Swaps in a minibinder against a Pseudomonas DUF2384 protein

The target is a DUF2384 domain-containing protein from Pseudomonas, possibly just one domain of it.

Target sequence: MDLDPKDVALFFEMAARQSLRTERERIEQITAGFEETWLMALKSAFNLSQETLATIANVSTTTLGRIKSGMVLSQVASERIDRVAQVAMLAAEVFEDESVAAQWMSRPHDLLGGVTPLSLCETELGARQVRRVLHGIEWGSAA

Starting binder: PDEGEEDVAAHMRLLYRKLRARGLSEEEAREAVRELARRNPRNVERYRSAFRSAHEASRGGEQERRNAEKELRVLRRKAERWVDALVEAYLRQ

Predicted structure:
């Protein structure tokens, strides 16, 4: 599956800015709700179907279609997107390339039970599994 | 043959060479490699799986292949760094 480099770069630019925020700032953003632009950036960067995007946003596909410019997302959707952004930044750090990281997150992996890292980020426990794989690659168990 | 396994084997051979360079005899280096692999089964499997996944992606379309080749280069550097860490850990014990 080909990903558009411009869309990937935009998402990682947003994720990089997010990663520089303090914990207090992130809590405030998630509580207030991320802007709908985050959802669109995610969709474009990973070439997501409406169904997958609706799952991440924790809404029906019908409700997803009603989200317009200027709207904010629910806290659940915001937490999920923040989580994807944080895992994406870690993957980019490990693989030293944003396009490589995006494609890695979009591929199923045997170590993750045959699912994509992106899908696991829907839950904190799933994202923890992804982080564990990435840290193992970066640091190894002997280090 | 499994290309992920070949990358792992190559790094086990690198580990052997580095241990020999540090003064272990042939017998000592072979035993050290076996012991280090045995003690780190999750990380060996983590690298095996990562190499396998990247090799599979390298057989995809042009963009997938280019990114997979970058991914493999990074994975090999990370694995080599891990090999260096294993050498140092073994020698400290």
């Amino acid at each position: 599956m080909d990903l558009d480099p411009k869309d990937v770069a935009l998402f990682f630019e947003m994720a990089a800015r997010q990663s520089l925020r303090t914990e207090r700032e992130r809590i405030e953003q998630i509580t207030a709700g991320f802007e709908e632009t985050w959802l669109m950036a995610l969709k474009s960067a990973f070439n997501l179907s409406q169904e997958t995007l609706a799952t991440i946003a924790n809404v029906s596909t019908t409700t997803l279609g009603r989200i317009k410019s200027g709207m904010v997302l629910s806290q659940v959707a915001s937490e999920r997107i923040d989580r994807v952004a944080q895992v994406a930044m870690l993957a980019a750090e490990v693989f030293e390339d944003e396009s490589v990281a995006a494609q890695w997150m979009s591929r199923p992996h045997d170590l993750l039970g045959g699912v994509t890292p992106l899908s696991l980020c829907e839950t904190e426990l799933g994202a923890r599994q992804v982080r564990r794989v990435l840290h193992g690659i970066e640091w190894g168990s002997a280090a | 043959p499994d290309e992920g396994e070949e990358d792992v084997a190559a790094h086990m051979r690198l580990l052997y060479r580095k241990l020999r360079a540090r003064g272990l005899s042939e017998e000592e280096a072979r035993e050290a490699v076996r012991e280090l692999a045995r003690r780190n089964p999750r990380n060996v499997e983590r690298y095996r799986s990562a190499f396998r996944s990247a090799h599979e992606a390298s057989r995809g379309g042009e963009q997938e292949r280019r990114n997979a080749e970058k991914e493999l280069r990074v994975l090999r550097r990370k694995a080599e760094r891990w090999v260096d860490a294993l050498v140092e850990a073994y020698l400290r014990q």

All structures here are computer models, and every effect on binding is predicted from their interfaces rather than measured.

1. p.Asn43Val + p.Glu64Asp + p.Arg81Gln. In the starting binder, our first incumbent, Asn43 (helix 3) touches target Gly140, while Glu64 and Arg81 (helix 4) hydrogen-bond to the backbones of target Met1 and Glu138, respectively. Arg81 also forms a salt bridge with the latter. The mutant is predicted to bind much more weakly and is dropped. Asp64 gains bonds to target Gln103 but sits near the like charge of target Asp2, and Gln81 gives up Glu138. Either electrostatic change may contribute.

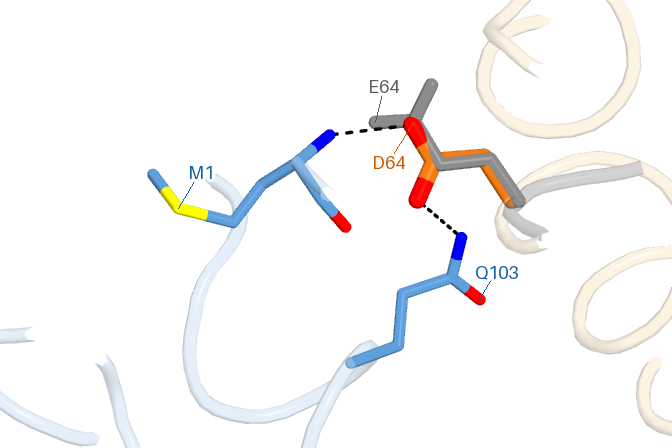
Binder swap p.Glu64Asp beside target Met1 and Gln103, with the old side chain gray, the new one orange and target residues blue. Throughout, dashed lines are the polar contacts of just the one model drawn; the discussion ignores those that don't recur across predictions.

2. p.Glu64Ile + p.Asn67Asp + p.Lys70His. Along binder helix 4, Glu64 meets target Met1, Asn67 rests against target Ser99 and Val100, and Lys70 pairs with target Asp97. Much weaker binding is predicted. No reliable bound arrangement emerges, so the new contacts are unknown. Removing a positive charge and adding a negative one near target Asp97 is a plausible cost.

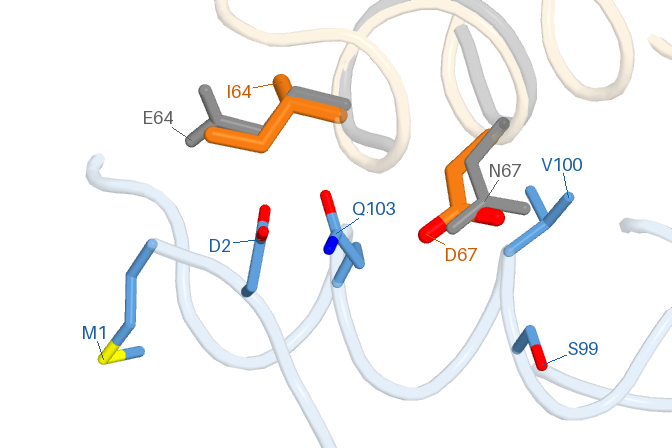
Swaps p.Asn67Asp and p.Glu64Ile laid onto the incumbent's pose, near target Met1, Ser99 and Val100.

3. p.Arg46Lys. Binder Arg46, in helix 3, lies across target Leu111, Gly136 and Ile137. This mutant is predicted to bind far more weakly. Lys46 reaches only Leu111, and binder Arg81 loses its salt bridge. Positive charge is preserved, so shape and coverage of this nonpolar patch probably matter more.

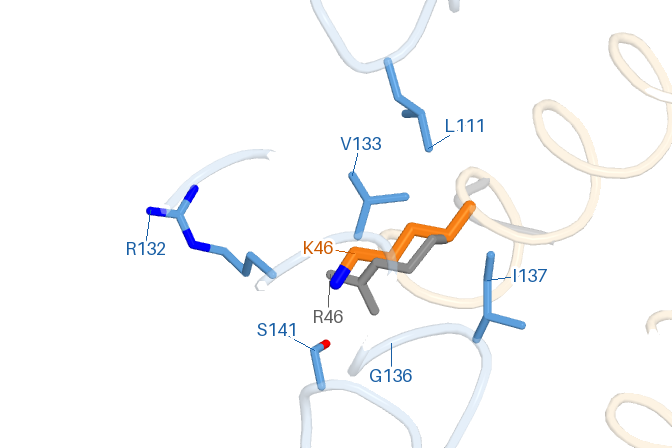
Swap p.Arg46Lys near target Leu111, Gly136 and Ile137.

4. p.Arg52Val + p.Ser53Leu + p.Glu64Met. Binder Arg52 forms a salt bridge with target Asp110, Ser53 hydrogen-bonds to target Arg107 and His109, and Glu64 bonds to target Met1. The prediction is weaker binding. Val52 has no lasting partner, while Leu53 and Met64 merely lean on target His109 and Met1. Nonpolar contact seems a poor substitute for these polar bonds.

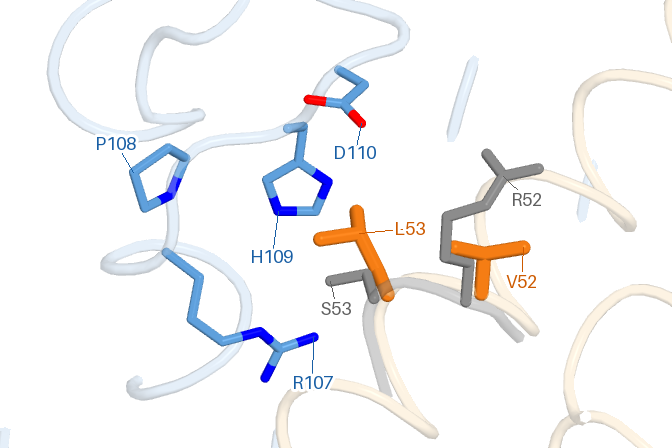
Swaps p.Ser53Leu and p.Arg52Val beside target Arg107, His109 and Asp110.

5. p.Arg46Ala + p.Gln63Ile + p.Glu64His. Binder Arg46 covers the patch around target Leu111, Gln63 hydrogen-bonds to target Leu3 and Gln103, and Glu64 holds target Met1. Together the swaps are predicted to bind more weakly. Ala46 touches only target Gly136, and Ile63 and His64 contact only target Asp2. New hydrogen bonds, including one from His64, apparently fail to repay the losses.

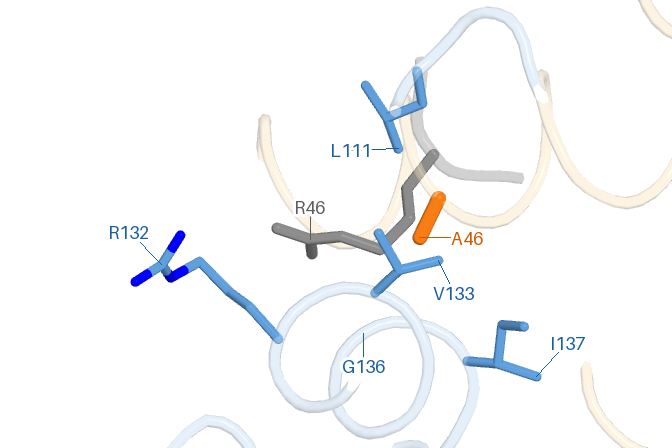
Swap p.Arg46Ala near target Leu111, Gly136 and Ile137.

6. p.Ser53Ala + p.Arg81Tyr. Binder Ser53 bonds to target Arg107 and His109, and Arg81 to target Glu138. Predicted binding is much weaker. Ala53, lacking a hydroxyl, only grazes its former partners, and Tyr81 finds no stable contact. Polar anchors vanish on separate helices, and their shares of the cost cannot be separated.

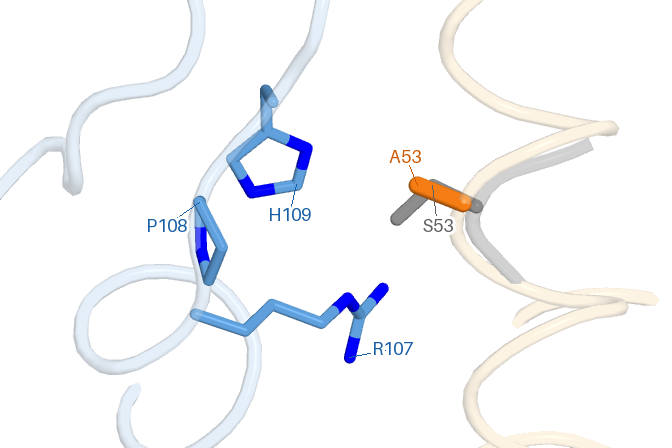
Swap p.Ser53Ala beside target Arg107, Pro108 and His109.

7. p.Lys78Leu. From helix 4, binder Lys78 lies against target Val94 and Ile137 and forms salt bridges with target Glu96 and Glu138. The mutant is predicted to bind much more weakly. The binder shifts, Leu78 lands on target Val133 and Gly136, and distant Gln63 loses its hydrogen bonds. The lysine's charge probably helps set the whole helix in place.

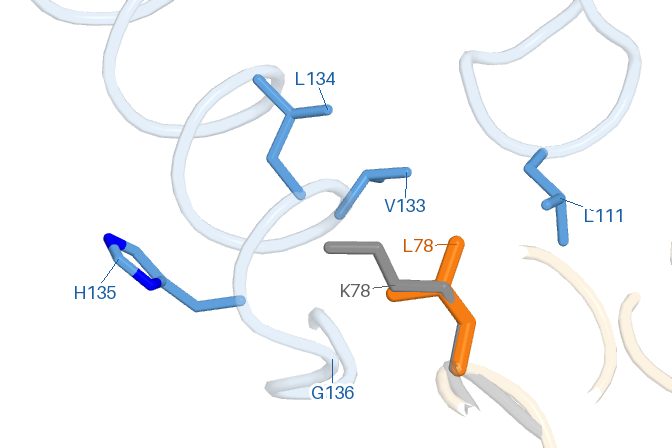
Swap p.Lys78Leu with the old binder laid onto the new pose, near target Val133 and Gly136.

8. p.Ala57Ser + p.Asn67Glu + p.Glu71Leu. Binder Ala57 touches target Arg107, and Asn67 touches target Ser99 and Val100. Glu71 rests on target Phe95 and Val100 while pairing with Arg107. Far weaker binding is expected. Ser57 gains a hydrogen bond to Arg107, but Leu71 keeps only the nonpolar contacts and Glu67 approaches target Asp97. The lost salt bridge and new repulsion are likely costs.

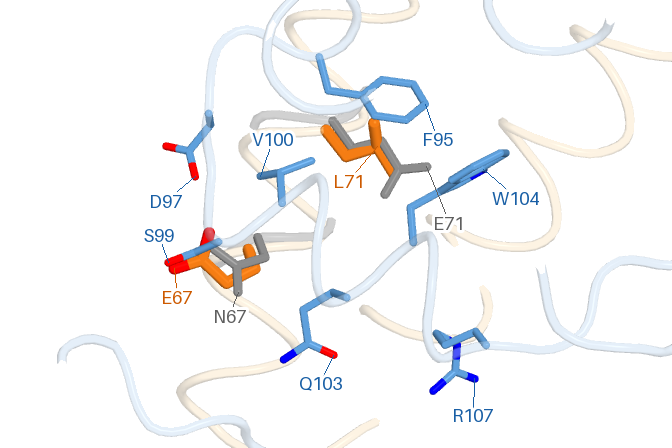
Swaps p.Asn67Glu and p.Glu71Leu among target Phe95, Asp97, Val100 and Arg107.

9. p.Tyr47Phe + p.Glu64Arg + p.Leu75Ser. Binder Tyr47 hydrogen-bonds to the backbone of target Ile137, Glu64 meets target Met1, and Leu75 nestles against target Phe95 and Ile137. This combination is predicted to bind much more weakly. Its placement is too uncertain to read contacts from, though putting serine against a hydrophobic surface is one possible cause.

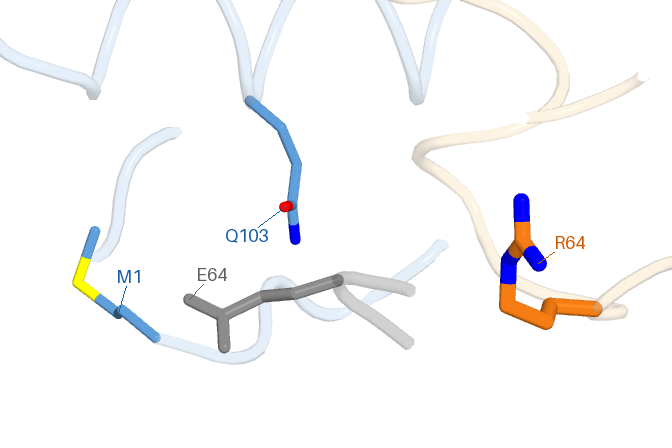
Swap p.Glu64Arg laid onto the incumbent's pose, beside target Met1 and Gln103.

10. p.Glu45His. Binder Glu45, in helix 3, just brushes target Leu111. Predicted binding is essentially unchanged, and the incumbent stays. His45 makes the same glancing contact, suggesting that this position contributes little.

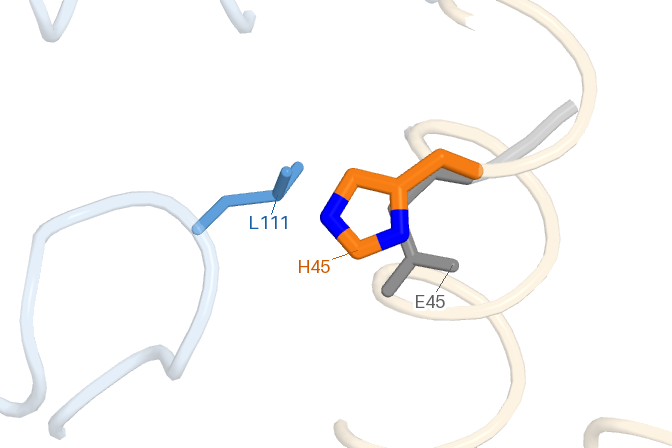
Swap p.Glu45His near target Leu111.

11. p.Arg46Thr + p.Glu71Val + p.Lys78Ile. Binder Arg46 spans target Leu111, Gly136 and Ile137, Glu71 pairs with target Arg107, and Lys78 with target Glu96 and Glu138. The mutant is predicted to bind far more weakly. No dependable complex is obtained. The new residues cannot form salt bridges, and all are beta-branched, which may also strain the helices.

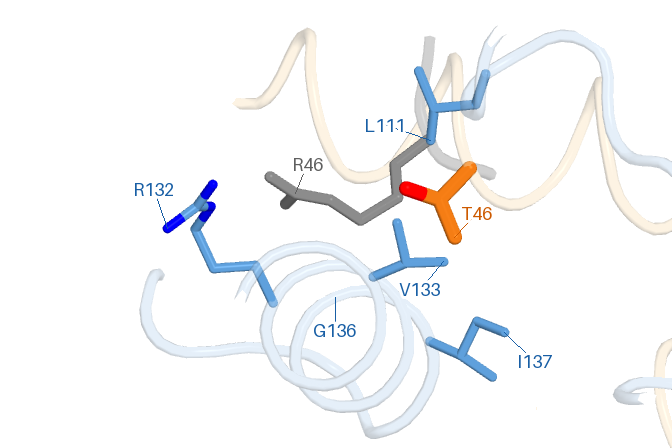
Swap p.Arg46Thr near target Leu111, Gly136 and Ile137.

12. p.Asn43Gln + p.Arg46Glu. On binder helix 3, Asn43 touches target Gly140 and Arg46 covers target Leu111, Gly136 and Ile137. The pair is predicted to bind more tightly and becomes the incumbent. The longer Gln43 keeps Gly140 and reaches the backbone of Gly136 with a hydrogen bond, which may explain the gain. Glu46 touches only Leu111 and binder Arg81 loses its salt bridge, much as in the Lys46 mutant, so contacts show no benefit from the glutamate itself.

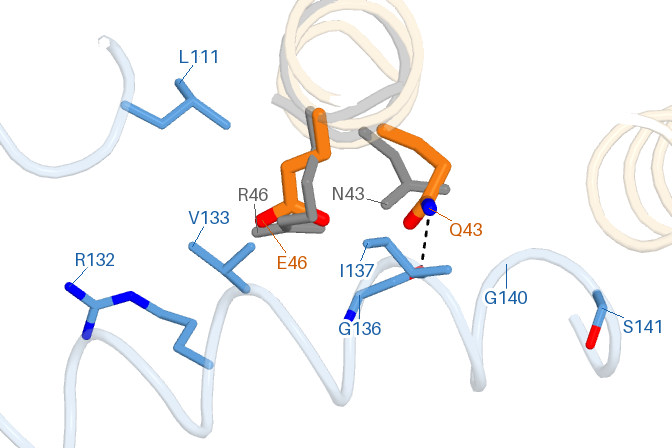
Swaps p.Arg46Glu and p.Asn43Gln near target Leu111, Gly136 and Gly140.

13. p.Tyr47Trp + p.Asn67Leu + p.Ala85Lys. Binder Tyr47 bonds to the backbone of target Ile137. Asn67 now lies against target Ser99, Val100 and Gln103, hydrogen-bonding to the last, and Ala85 has no regular partner. Tighter binding is predicted, and all the swaps enter the incumbent. Trp47 and Leu67 trade hydrogen bonds for nonpolar contact with the same target residues, while Lys85 bonds to the backbone of target Trp139. Better burial and the added bond could each help.

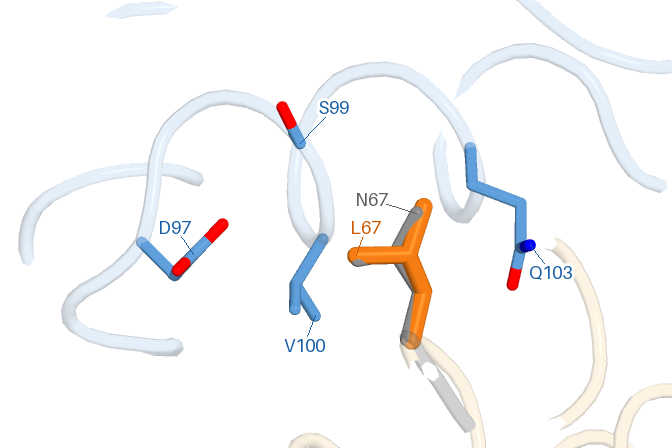
Swap p.Asn67Leu beside target Ser99, Val100 and Gln103.

14. p.Pro1Met. Binder Pro1, in the terminal loop, makes no sustained contact with the target. The mutant is predicted to bind more weakly and is not kept. The methionine makes none either, so contacts do not explain the result.

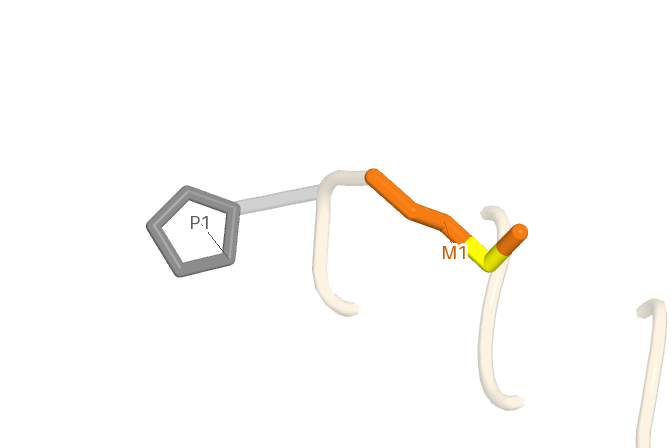
Swap p.Pro1Met with the old binder laid onto the new pose and no target residue close enough to draw.

15. p.Lys78Glu. Binder Lys78 still bridges target Glu96 and Glu138 and touches target Val94 and Ile137. The swap is predicted to weaken binding greatly. Glu78 retains only Ile137, and neighboring binder Arg81 lets go of Glu138. Taken with the leucine mutant, this suggests that the acidic site needs a positive partner.

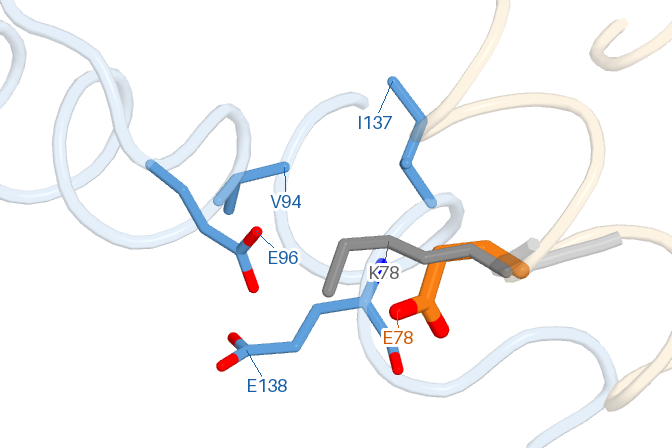
Swap p.Lys78Glu among target Val94, Glu96, Ile137 and Glu138.

16. p.Glu46Asp + p.Glu71Ile + p.Ala89Pro. Binder Glu46 touches target Leu111, Glu71 contacts target Phe95, Val100 and Arg107, and Ala89 skims target Ala142. This mutant is predicted to bind much more weakly. The binder moves, Asp46 meets target Gly136 instead, Ile71 keeps only Phe95, and Gln43 loses its backbone partners. The missing Arg107 salt bridge may be responsible, as may a proline disrupting helix 4.

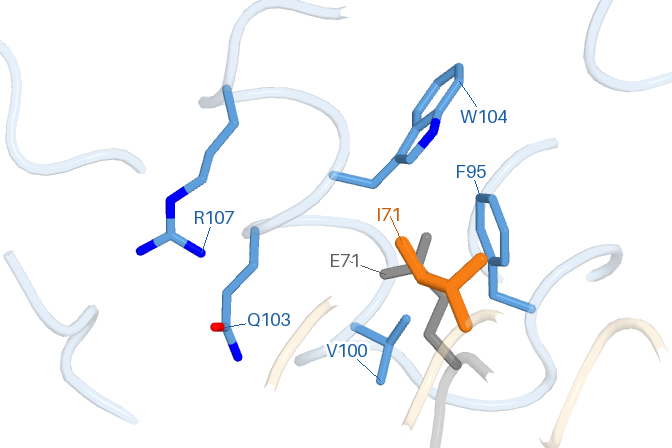
Swap p.Glu71Ile near target Phe95, Val100 and Arg107.

17. p.Glu46Ile. Binder Glu46 rests against target Leu111 alone. The mutant is predicted to bind more tightly and takes over as incumbent. Ile46 contacts both Leu111 and target Gly136, and binder Ser49 gains a hydrogen bond to the Leu111 backbone. A hydrophobic side chain large enough to span this patch probably suits it better than a carboxylate.

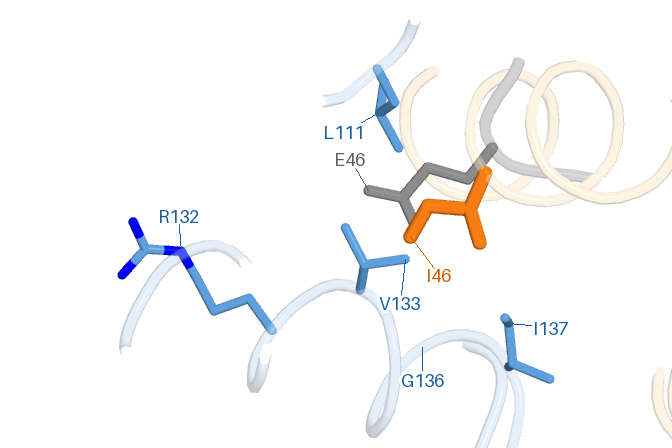
Swap p.Glu46Ile near target Leu111 and Gly136.

18. p.Ala57His + p.Arg77Tyr. Binder Ala57 touches target Arg107, and Arg77 forms a salt bridge with target Glu96. The mutant is predicted to bind about as tightly as the incumbent, which stays. His57 extends to target Gln103 and Tyr77 hydrogen-bonds to Glu96, but binder Ser49 loses its new bond. Gains and losses may cancel.

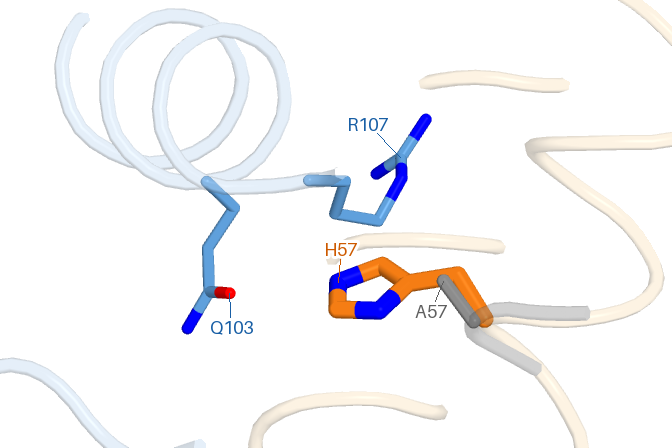
Swap p.Ala57His beside target Gln103 and Arg107.

The best design is mutant 17, which differs from the start by p.Asn43Gln + p.Arg46Ile + p.Tyr47Trp + p.Asn67Leu + p.Ala85Lys. It is predicted to bind far more tightly than the starting binder, with a confidently modelled interface.

Final binder: PDEGEEDVAAHMRLLYRKLRARGLSEEEAREAVRELARRNPRQVEIWRSAFRSAHEASRGGEQERRLAEKELRVLRRKAERWVDKLVEAYLRQ

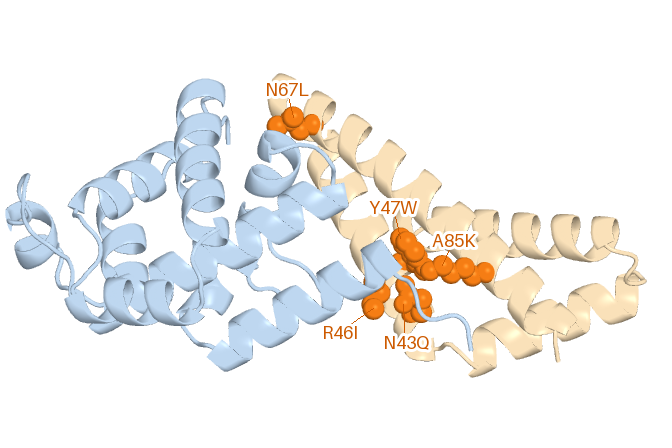
The final complex, with the target pale blue, the binder pale orange and side chains that differ from the start as orange spheres.

The predictions favor a binder whose helices 3 and 4 combine hydrophobic cover with matched charges. Single swaps give the clearest guidance: binder position 78 favors lysine between target Glu96 and Glu138, and position 46 favors isoleucine over glutamate against target Leu111 and Gly136.

Evidence from combined swaps is less certain. It supports large nonpolar side chains at binder positions 47, 67 and 75, covering target Ile137, Val100 and Phe95, with Gln43 and Lys85 bonding to the target's C-terminal backbone. It also favors keeping binder Glu71 opposite target Arg107, Arg52 opposite Asp110, Lys70 opposite Asp97, and a small hydroxyl side chain at 53 for Arg107 and His109. Binder positions 45, 57 and 77 appear more tolerant.

The predictions discourage acidic side chains at binder positions 67 and 78, lysine at 46, and trading the salt bridges or hydrogen bonds at 52, 53, 71 and 78 for purely nonpolar contact.